This site on enoyl-CoA hydratase offers a surface made largely of loops, where prolines, aliphatic side chains and a tryptophan lie among arginines and a lysine. A binder has to cover the nonpolar patches while accommodating the charges and backbone groups beside them.

Target sequence: MTDTTALPVRPASFDELTALIGKELGPTDWHDVTQERVNAFADATGDHQWIHIDPERAAASPLGGTIAHGLYSLSLGPALSSTLLRFDGFAHSLNYGYNKVRFPAPVPVGSRIRMRATVQSAEQVGGGIQVTMSQVVEREGSDKPVVVSESVARVVEAG

Starting design, a 65-residue helical minibinder: MTLEELKDLIYNGELTMDHLSEEIIQEVKDYFKEDNDIDFGNYDLESEDGKELMVYLAKMYYMNQ

Backbone model:
């Protein structure tokens, strides 16, 4: 009999978090990287470098077309990860940062990307639990990830 | 220049085209041609766009070595 875990998983205790350690979750559904979305990210962040927002100039370059900002792909992390794992069984959760972020390869506009994630650790700290998650964003048709990160969340068990 | 020296320049936001030897430039070109189908061909690396793109790709390459 093959066990299949429905996604998202919804741990609600320290023991449930530790039971997830080492178990890969995902992949998410594909996310379409469009010029409209990249332009919106550029407008929101002020990063209008031509490689991201100027299709003619980028097409005339070795890139052959525009690429998304590395931070565009990273910023999708909370939305993508929420389809894999949710902390809504806890009284409080804070997505507070990252221990590591790398951008190993560019993301051409027109690509599709998706995430896989694994709980790497859970440890009790002060009055809560610190959870680290390994996150890998992959691009359709490529063997090399476009984002590799370790996110950090802090959660508090429901009373 | 050592890999660690290149990484320090990248971390500090100081990497420029002048730090990239011809050997390093060729290594970056070869890597992205093979893995990402990015082909510099005869693209003018002395142009401002060429310098910016090469530095961008070099940062990506060396921070993931």
């Amino acid at each position: 009999m093959t066990d299949t875990t429905a996604l998202p998983v919804r741990p609600a205790s320290f023991d449930e978090l530790t039971a997830l350690i080492g178990k890969e979750l995902g992949p998410t559904d594909w996310h379409d990287v469009t010029q409209e979305r990249v332009n919106a990210f550029a407008d929101a962040t002020g990063d209008h470098q031509w490689i991201h927002i100027d299709p003619e100039r980028a097409a005339a370059s070795p890139l052959g077309g525009t690429i998304a900002h590395g931070l565009y792909s990273l910023s999708l992390g909370p939305a993508l990860s929420s389809t894999l794992l949710r902390f809504d069984g806890f009284a409080h959760s804070l997505n507070y940062g990252y221990n590591k972020v790398r951008f190993p390869a560019p993301v051409p506009v027109g690509s599709r990307i998706r995430m896989r994630a694994t709980v790497q650790s859970a440890e009790q700290v002060g009055g809560g639990i610190q959870v680290t998650m390994s996150q890998v964003v992959e691009r359709e048709g490529s063997d090399k990830p476009v984002v590799v990160s370790e996110s950090v969340a802090r959660v508090v068990e429901a009373g | 220049m050592t890999l660690e020296e290149l990484k320090d320049l990248i971390y500090n936001g100081e990497l420029t085209m002048d730090h990239l030897s011809e050997e390093i430039i060729q290594e970056v070109k070869d890597y992205f041609k093979e893995d990402n189908d990015i082909d510099f061909g005869n693209y003018d690396l002395e142009s401002e766009d060429g310098k910016e793109l090469m530095v961008y790709l070099a940062k990506m390459y060396y921070m993931n070595q």

Nothing here is measured in a lab: the structures are predicted, and each effect is called from those predictions. Every edit is made to the binder, on the running best, and residues of the enzyme are marked as the target's.

## Step 1: Y31P, D39S, E52W

Y31 hydrogen-bonds to and rests against target K144, D39 grazes target P62, and E52 hydrogen-bonds to target W50. Prediction: Y31P, D39S and E52W in the binder greatly weaken binding. The variant has no reliable placement on the target. Proline may disrupt helix 2 and tryptophan may crowd target W50, but the effects cannot be separated.

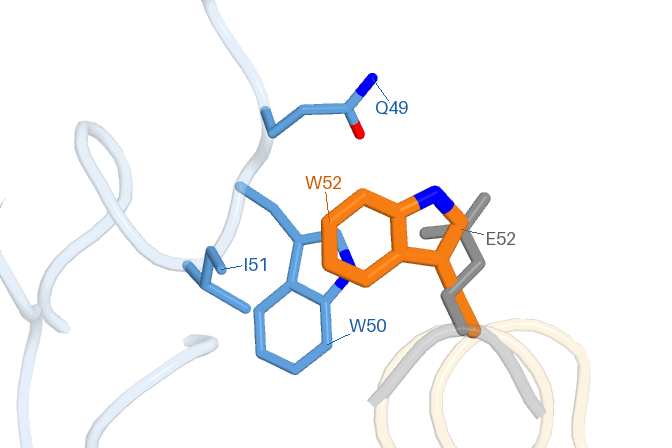
E52W beside target Q49, W50 and I51, with the old side chain gray, the new one orange and target residues blue. Each close-up shows one of several predicted models, with close polar atoms joined by dashes; the discussion ignores those that don't recur across predictions.

## Step 2: D35E

D35, in helix 2, forms a salt bridge with target K144. For the binder carrying D35E, predicted association is favored over the running best. Yet E35 only brushes that lysine, and binder F32 loses contact with target P106, so the contacts do not explain the gain. D35E is carried forward.

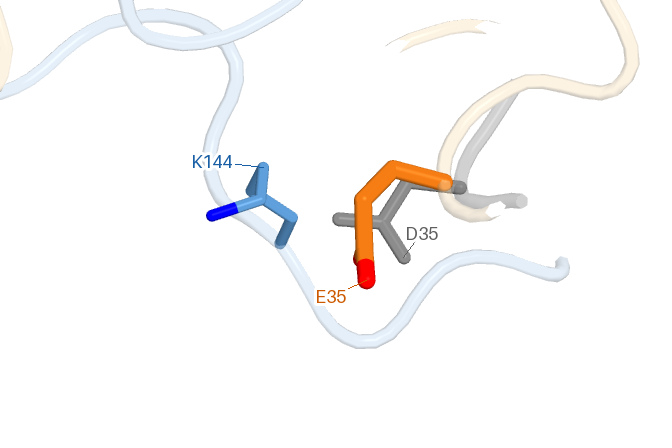
D35E beside target K144.

## Step 3: F40M, D49L, Y56F

Loop residue F40 lies against target P62. In helix 3, D49 touches target W50 and pairs with target R57, while Y56 covers target I51 and I67. Of the running best and the F40M, D49L, Y56F variant, the better predicted binder is the running best, by far. The new side chains keep those neighbors, but L49 cannot form the salt bridge. That loss is a plausible cause, though the missing ring at 40 or hydroxyl at 56 may contribute.

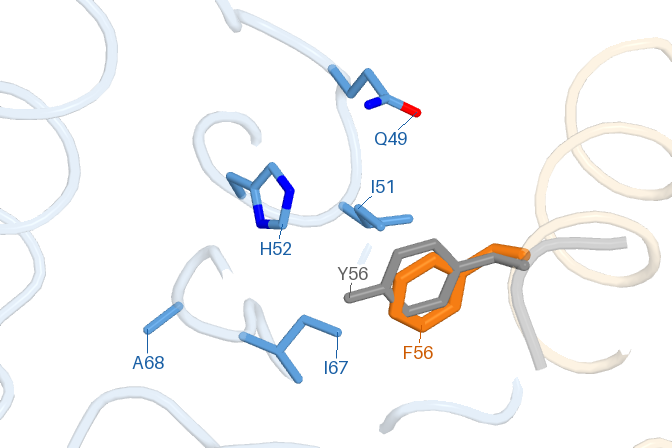
Y56F among target I51, H52 and I67.

## Step 4: S47T

S47 sits in a loop without lasting target contact. With S47T applied, binding is predicted to be maintained. T47 also stays clear of the target, so its extra methyl group probably has nothing to act on. The edit is not kept.

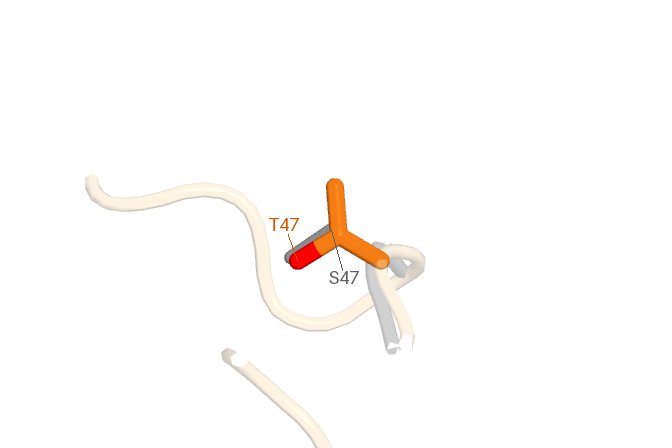
S47T, with no target residue close enough to draw.

## Step 5: Y31H, N36D, M63E

Y31 hydrogen-bonds to target K144, N36 rests on target P106, and M63 just reaches target R102. Together, Y31H, N36D and M63E are a predicted gain for binding. H31 lets go of the target, but D36 and E35 both form salt bridges with target K144, and D36 still meets the proline. E63 makes a backbone hydrogen bond with target R102, and binder L53 picks up target W50. Two carboxylates around the lysine may explain the gain, although no edit is isolated. All three are carried forward.

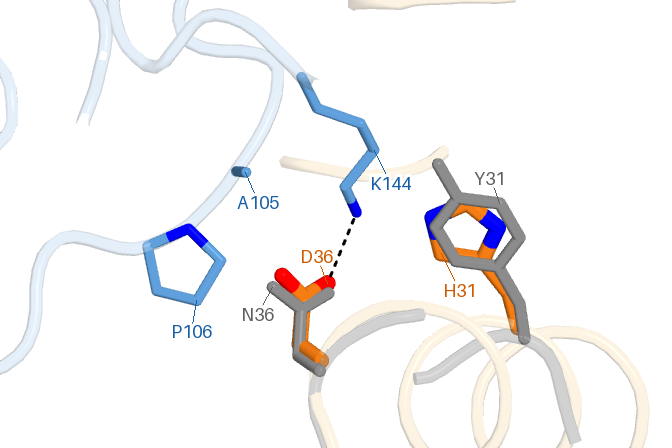
N36D and Y31H near target A105, P106 and K144.

## Step 6: Y11E, S21D, D44S

Y11 in helix 1 and loop residues S21 and D44 have no stable target partners. Modified through Y11E, S21D and D44S, the binder holds steady in predicted affinity. The replacements find no partners either, which probably accounts for the tie. The running best stands.

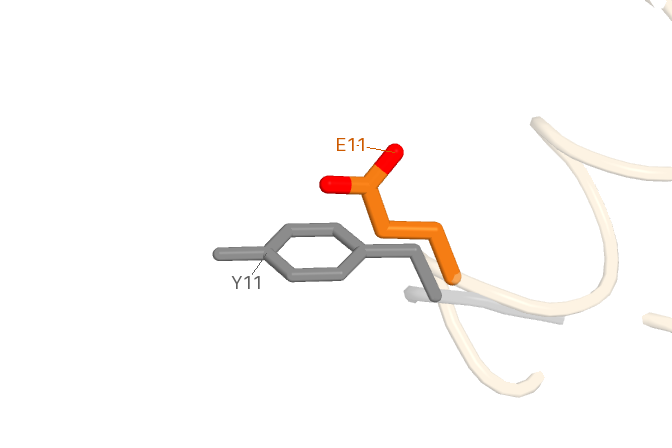
Y11E, with no target residue within drawing range.

## Step 7: Y11E, D37G, D44S

Like Y11 and D44, loop residue D37 makes no persistent target contact. Prediction: Y11E, D37G and D44S leave binding about as it is. None of the new residues engages the target, and the loop appears to tolerate a flexible glycine. These edits are set aside.

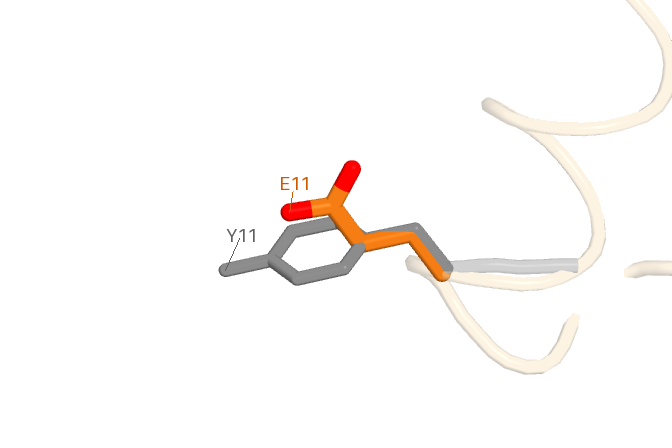
Y11E, shown without target residues because none is close enough.

## Step 8: N64F

N64, at the end of helix 3, hydrogen-bonds to the backbone of target F103 and touches target P104. For the binder carrying N64F, modelled association is disfavored relative to the running best. F64 keeps the proline contact, and binder F32 regains target P106, but the hydrogen bond is gone. Nonpolar bulk seems a poor substitute for an amide that satisfies the target's backbone.

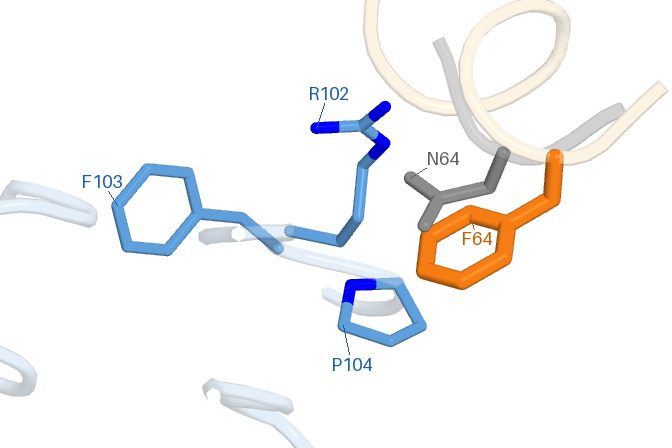
N64F alongside target R102, F103 and P104.

## Step 9: E35W, Y56T, N64D

E35 pairs with target K144, Y56 spans target I51, H52 and I67, and N64 meets target F103 and P104. Between the running best and the E35W, Y56T, N64D variant, the prediction strongly prefers the running best. W35 merely skims the lysine, T56 reaches only target I51, and D64 loses the backbone hydrogen bond. Binder H31 and F32 gain contacts, but L53 leaves target W50 and M60 leaves target P104. Several losses probably add up.

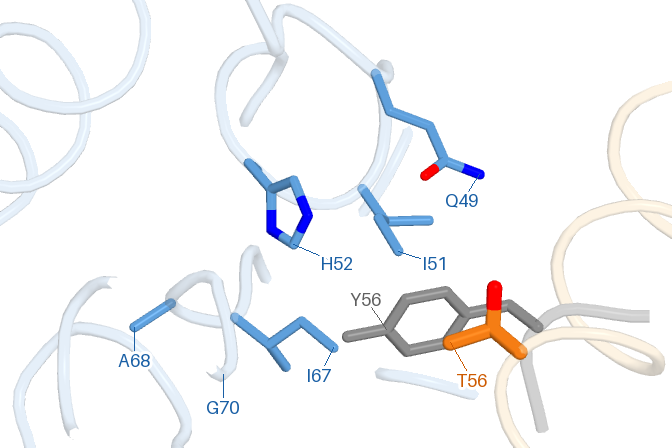
Y56T facing target I51, H52 and I67.

## Step 10: D49Y

D49 sits against target W50 and forms a salt bridge with target R57. With D49Y applied, binding is expected to be sharply reduced. No dependable bound arrangement emerges. This lone edit suggests that the position needs its negative charge, its small size, or both.

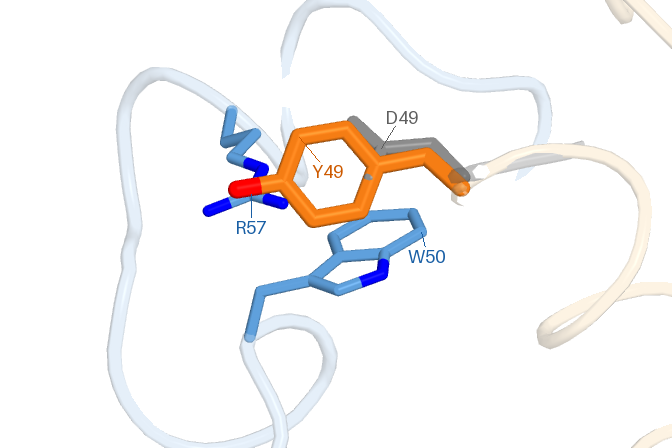
D49Y, overlaid on the earlier design's pose, near target W50 and R57.

## Step 11: D39N, F40N, M60I

D39 lightly touches target P62, F40 leans on it, and M60 in helix 3 stretches across target P104, A105 and P106. The set D39N, F40N and M60I is a large predicted loss for binding. The complex is too uncertain to read contacts from. Polar asparagine at 40 and shorter, branched isoleucine at 60 could each spoil the covering of a proline patch.

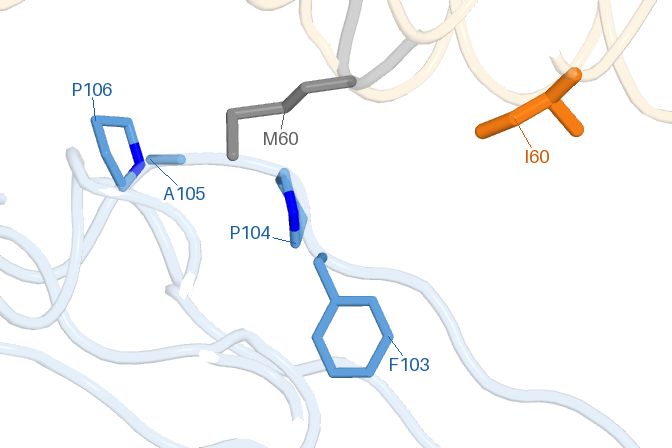
M60I, laid onto the earlier design's pose, by target P104, A105 and P106.

## Step 12: D36E, Y43G, D49M

D36 contacts target P106 and K144, loop residue Y43 covers target S61 and P62, and D49 engages target W50 and R57. Once D36E, Y43G and D49M modify the binder, its computed affinity falls steeply. E36 keeps its partners and adds a salt bridge to target R139, while binder I38 and D44 gain packing. However, G43 loses touch with the target, and M49 meets target W50, R57 and S61 without a charge pair. Losing the ring and the acid at 49 likely outweighs the additions.

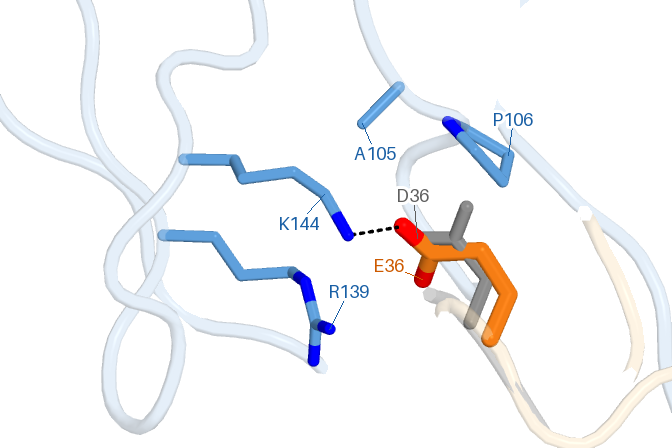
D36E with target P106, R139 and K144.

## Step 13: D36R, E52A, L53M

D36 pairs with target K144, E52 hydrogen-bonds to target W50, and L53 nestles among target W50, P62 and L63. Prediction: D36R, E52A and L53M weaken binding severely. R36 hydrogen-bonds to the backbone of target P104 but puts a positive charge against the lysine. A52 hardly reaches target Q49 and W50, while M53 keeps the leucine's neighbors. Charge repulsion and the lost bond to the tryptophan are the likelier causes.

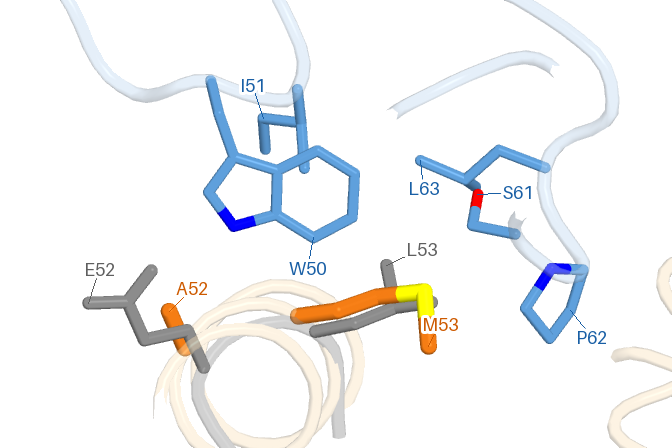
L53M and E52A near target W50, P62 and L63.

## Step 14: E35W, L53K, M60Y

E35 pairs with target K144, L53 contacts target W50, P62 and L63, and M60 covers target P104 through P106. For the binder carrying E35W, L53K and M60Y, predicted association is heavily disfavored relative to the running best. The variant cannot be positioned with confidence. Removing an acid, placing a charge in a nonpolar patch and forcing a rigid ring against prolines could all contribute.

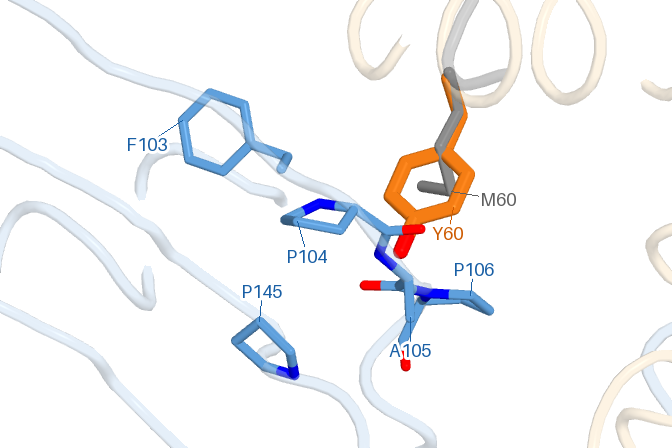
M60Y, superimposed on the earlier design's pose, beside target F103 through P106.

## Step 15: I10A, Y11E, S47T

I10 and Y11 in helix 1 and S47 in its loop all lack sustained target contact. Of the running best and the I10A, Y11E, S47T variant, the better predicted binder is the variant. E11 forms a salt bridge with target R102, while A10 and T47 remain off the interface. Y11E makes no such bridge in steps 6 and 7, so the smaller residue at 10 may let helix 1 bring the acid into reach, though I10A is not tested alone. All three edits are carried forward.

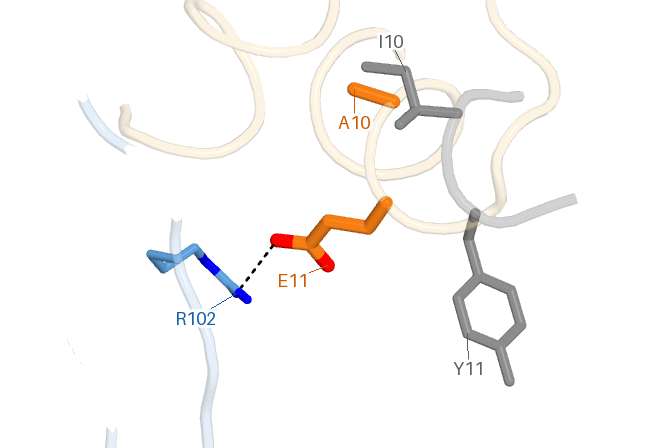
Y11E and I10A with target R102.

## Step 16: F40Y, E52L, Y56G

F40 rests on target P62, E52 hydrogen-bonds to target W50, and Y56 covers target I51, H52 and I67. With F40Y, E52L and Y56G applied, predicted binding is greatly reduced. No trustworthy pose results. Glycine removes a broad packing surface and may loosen helix 3, and leucine's side chain cannot hydrogen-bond, but each edit's share is unknown.

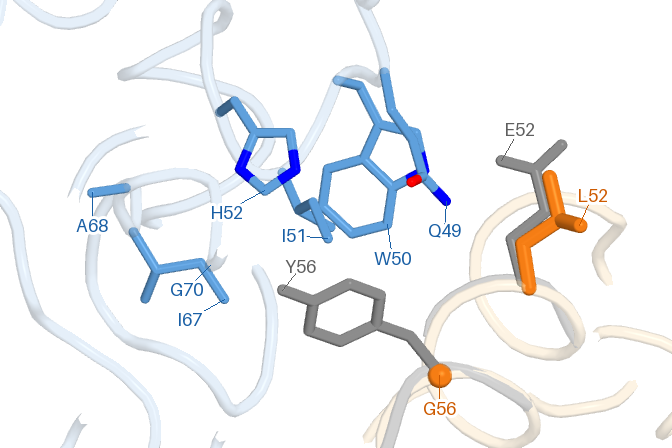
Y56G and E52L, placed on the earlier design's pose, near target W50, I51, H52 and I67.

## Step 17: E11D, F40W, E63Q

E11 and E63 both engage target R102, and F40 lies on target P62. The combination E11D, F40W and E63Q is computed to be binding-neutral. D11 keeps the salt bridge, W40 the packing and Q63 the backbone hydrogen bond, although binder N64 slips off target R102. Preserving each kind of interaction is apparently enough. The running best is unchanged.

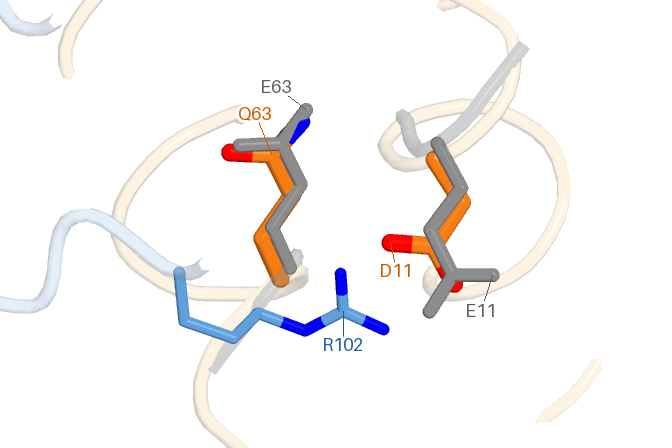
E11D and E63Q around target R102.

## Step 18: D36S, D39E, N64A

D36 contacts target P106 and K144, D39 grazes target P62, and N64 touches target R102 and P104 while bonding to the backbone between them. Altered through D36S, D39E and N64A, the binder falls in predicted affinity. S36 and A64 retain only their proline contacts, and E39 stays marginal. The lost salt bridge and hydrogen bond are both reasonable explanations.

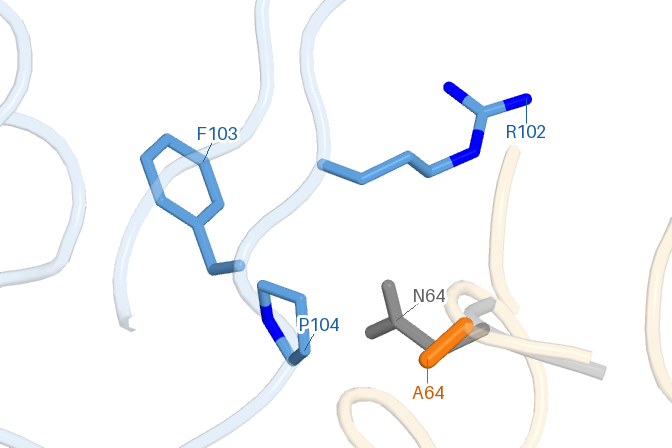
N64A next to target R102, F103 and P104.

## The resulting design

The overall best is the design from step 15, which carries I10A, Y11E, Y31H, D35E, N36D, S47T and M63E. It is predicted to bind far better than the start, with a confidently modelled interface.

Final sequence: MTLEELKDLAENGELTMDHLSEEIIQEVKDHFKEEDDIDFGNYDLETEDGKELMVYLAKMYYENQ

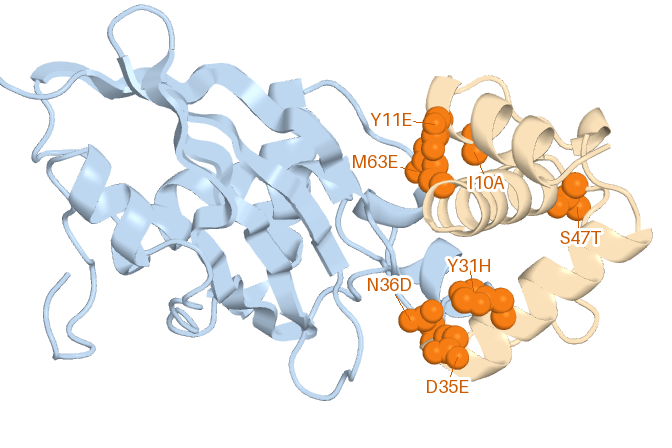
The whole final complex, with the target pale blue, the binder pale orange and side chains that differ from the start as orange spheres.

## What this target wants

The predictions favor a nonpolar center bordered by acids. In the center, binder L53 meets target W50, P62 and L63, Y56 spreads its ring over target I51, H52 and I67, and flexible M60 follows target P104 through P106. Binder I38, F40 and Y43 gather around target P62, and tryptophan appears acceptable at 40. Support for these choices comes from contacts and combined edits, so their individual weights are uncertain.

Around that center, the favored designs answer the target's positive charges: aspartate at 49 for target R57, acids at 35 and 36 for target K144, and either acid at 11 for target R102, a pairing seen only alongside A10 and T47. They also keep hydrogen bonds from E52 to target W50 and from the N64 amide to the backbone of target F103. Position 63 seems to accept glutamate or glutamine.

Single edits argue most directly against aromatic replacements at 49 and 64. Combined edits suggest also avoiding nonpolar residues at 49 and 52, positive charge at 36 or 53, small residues at 43 or 56, branched or aromatic residues at 60, and proline within helix 2.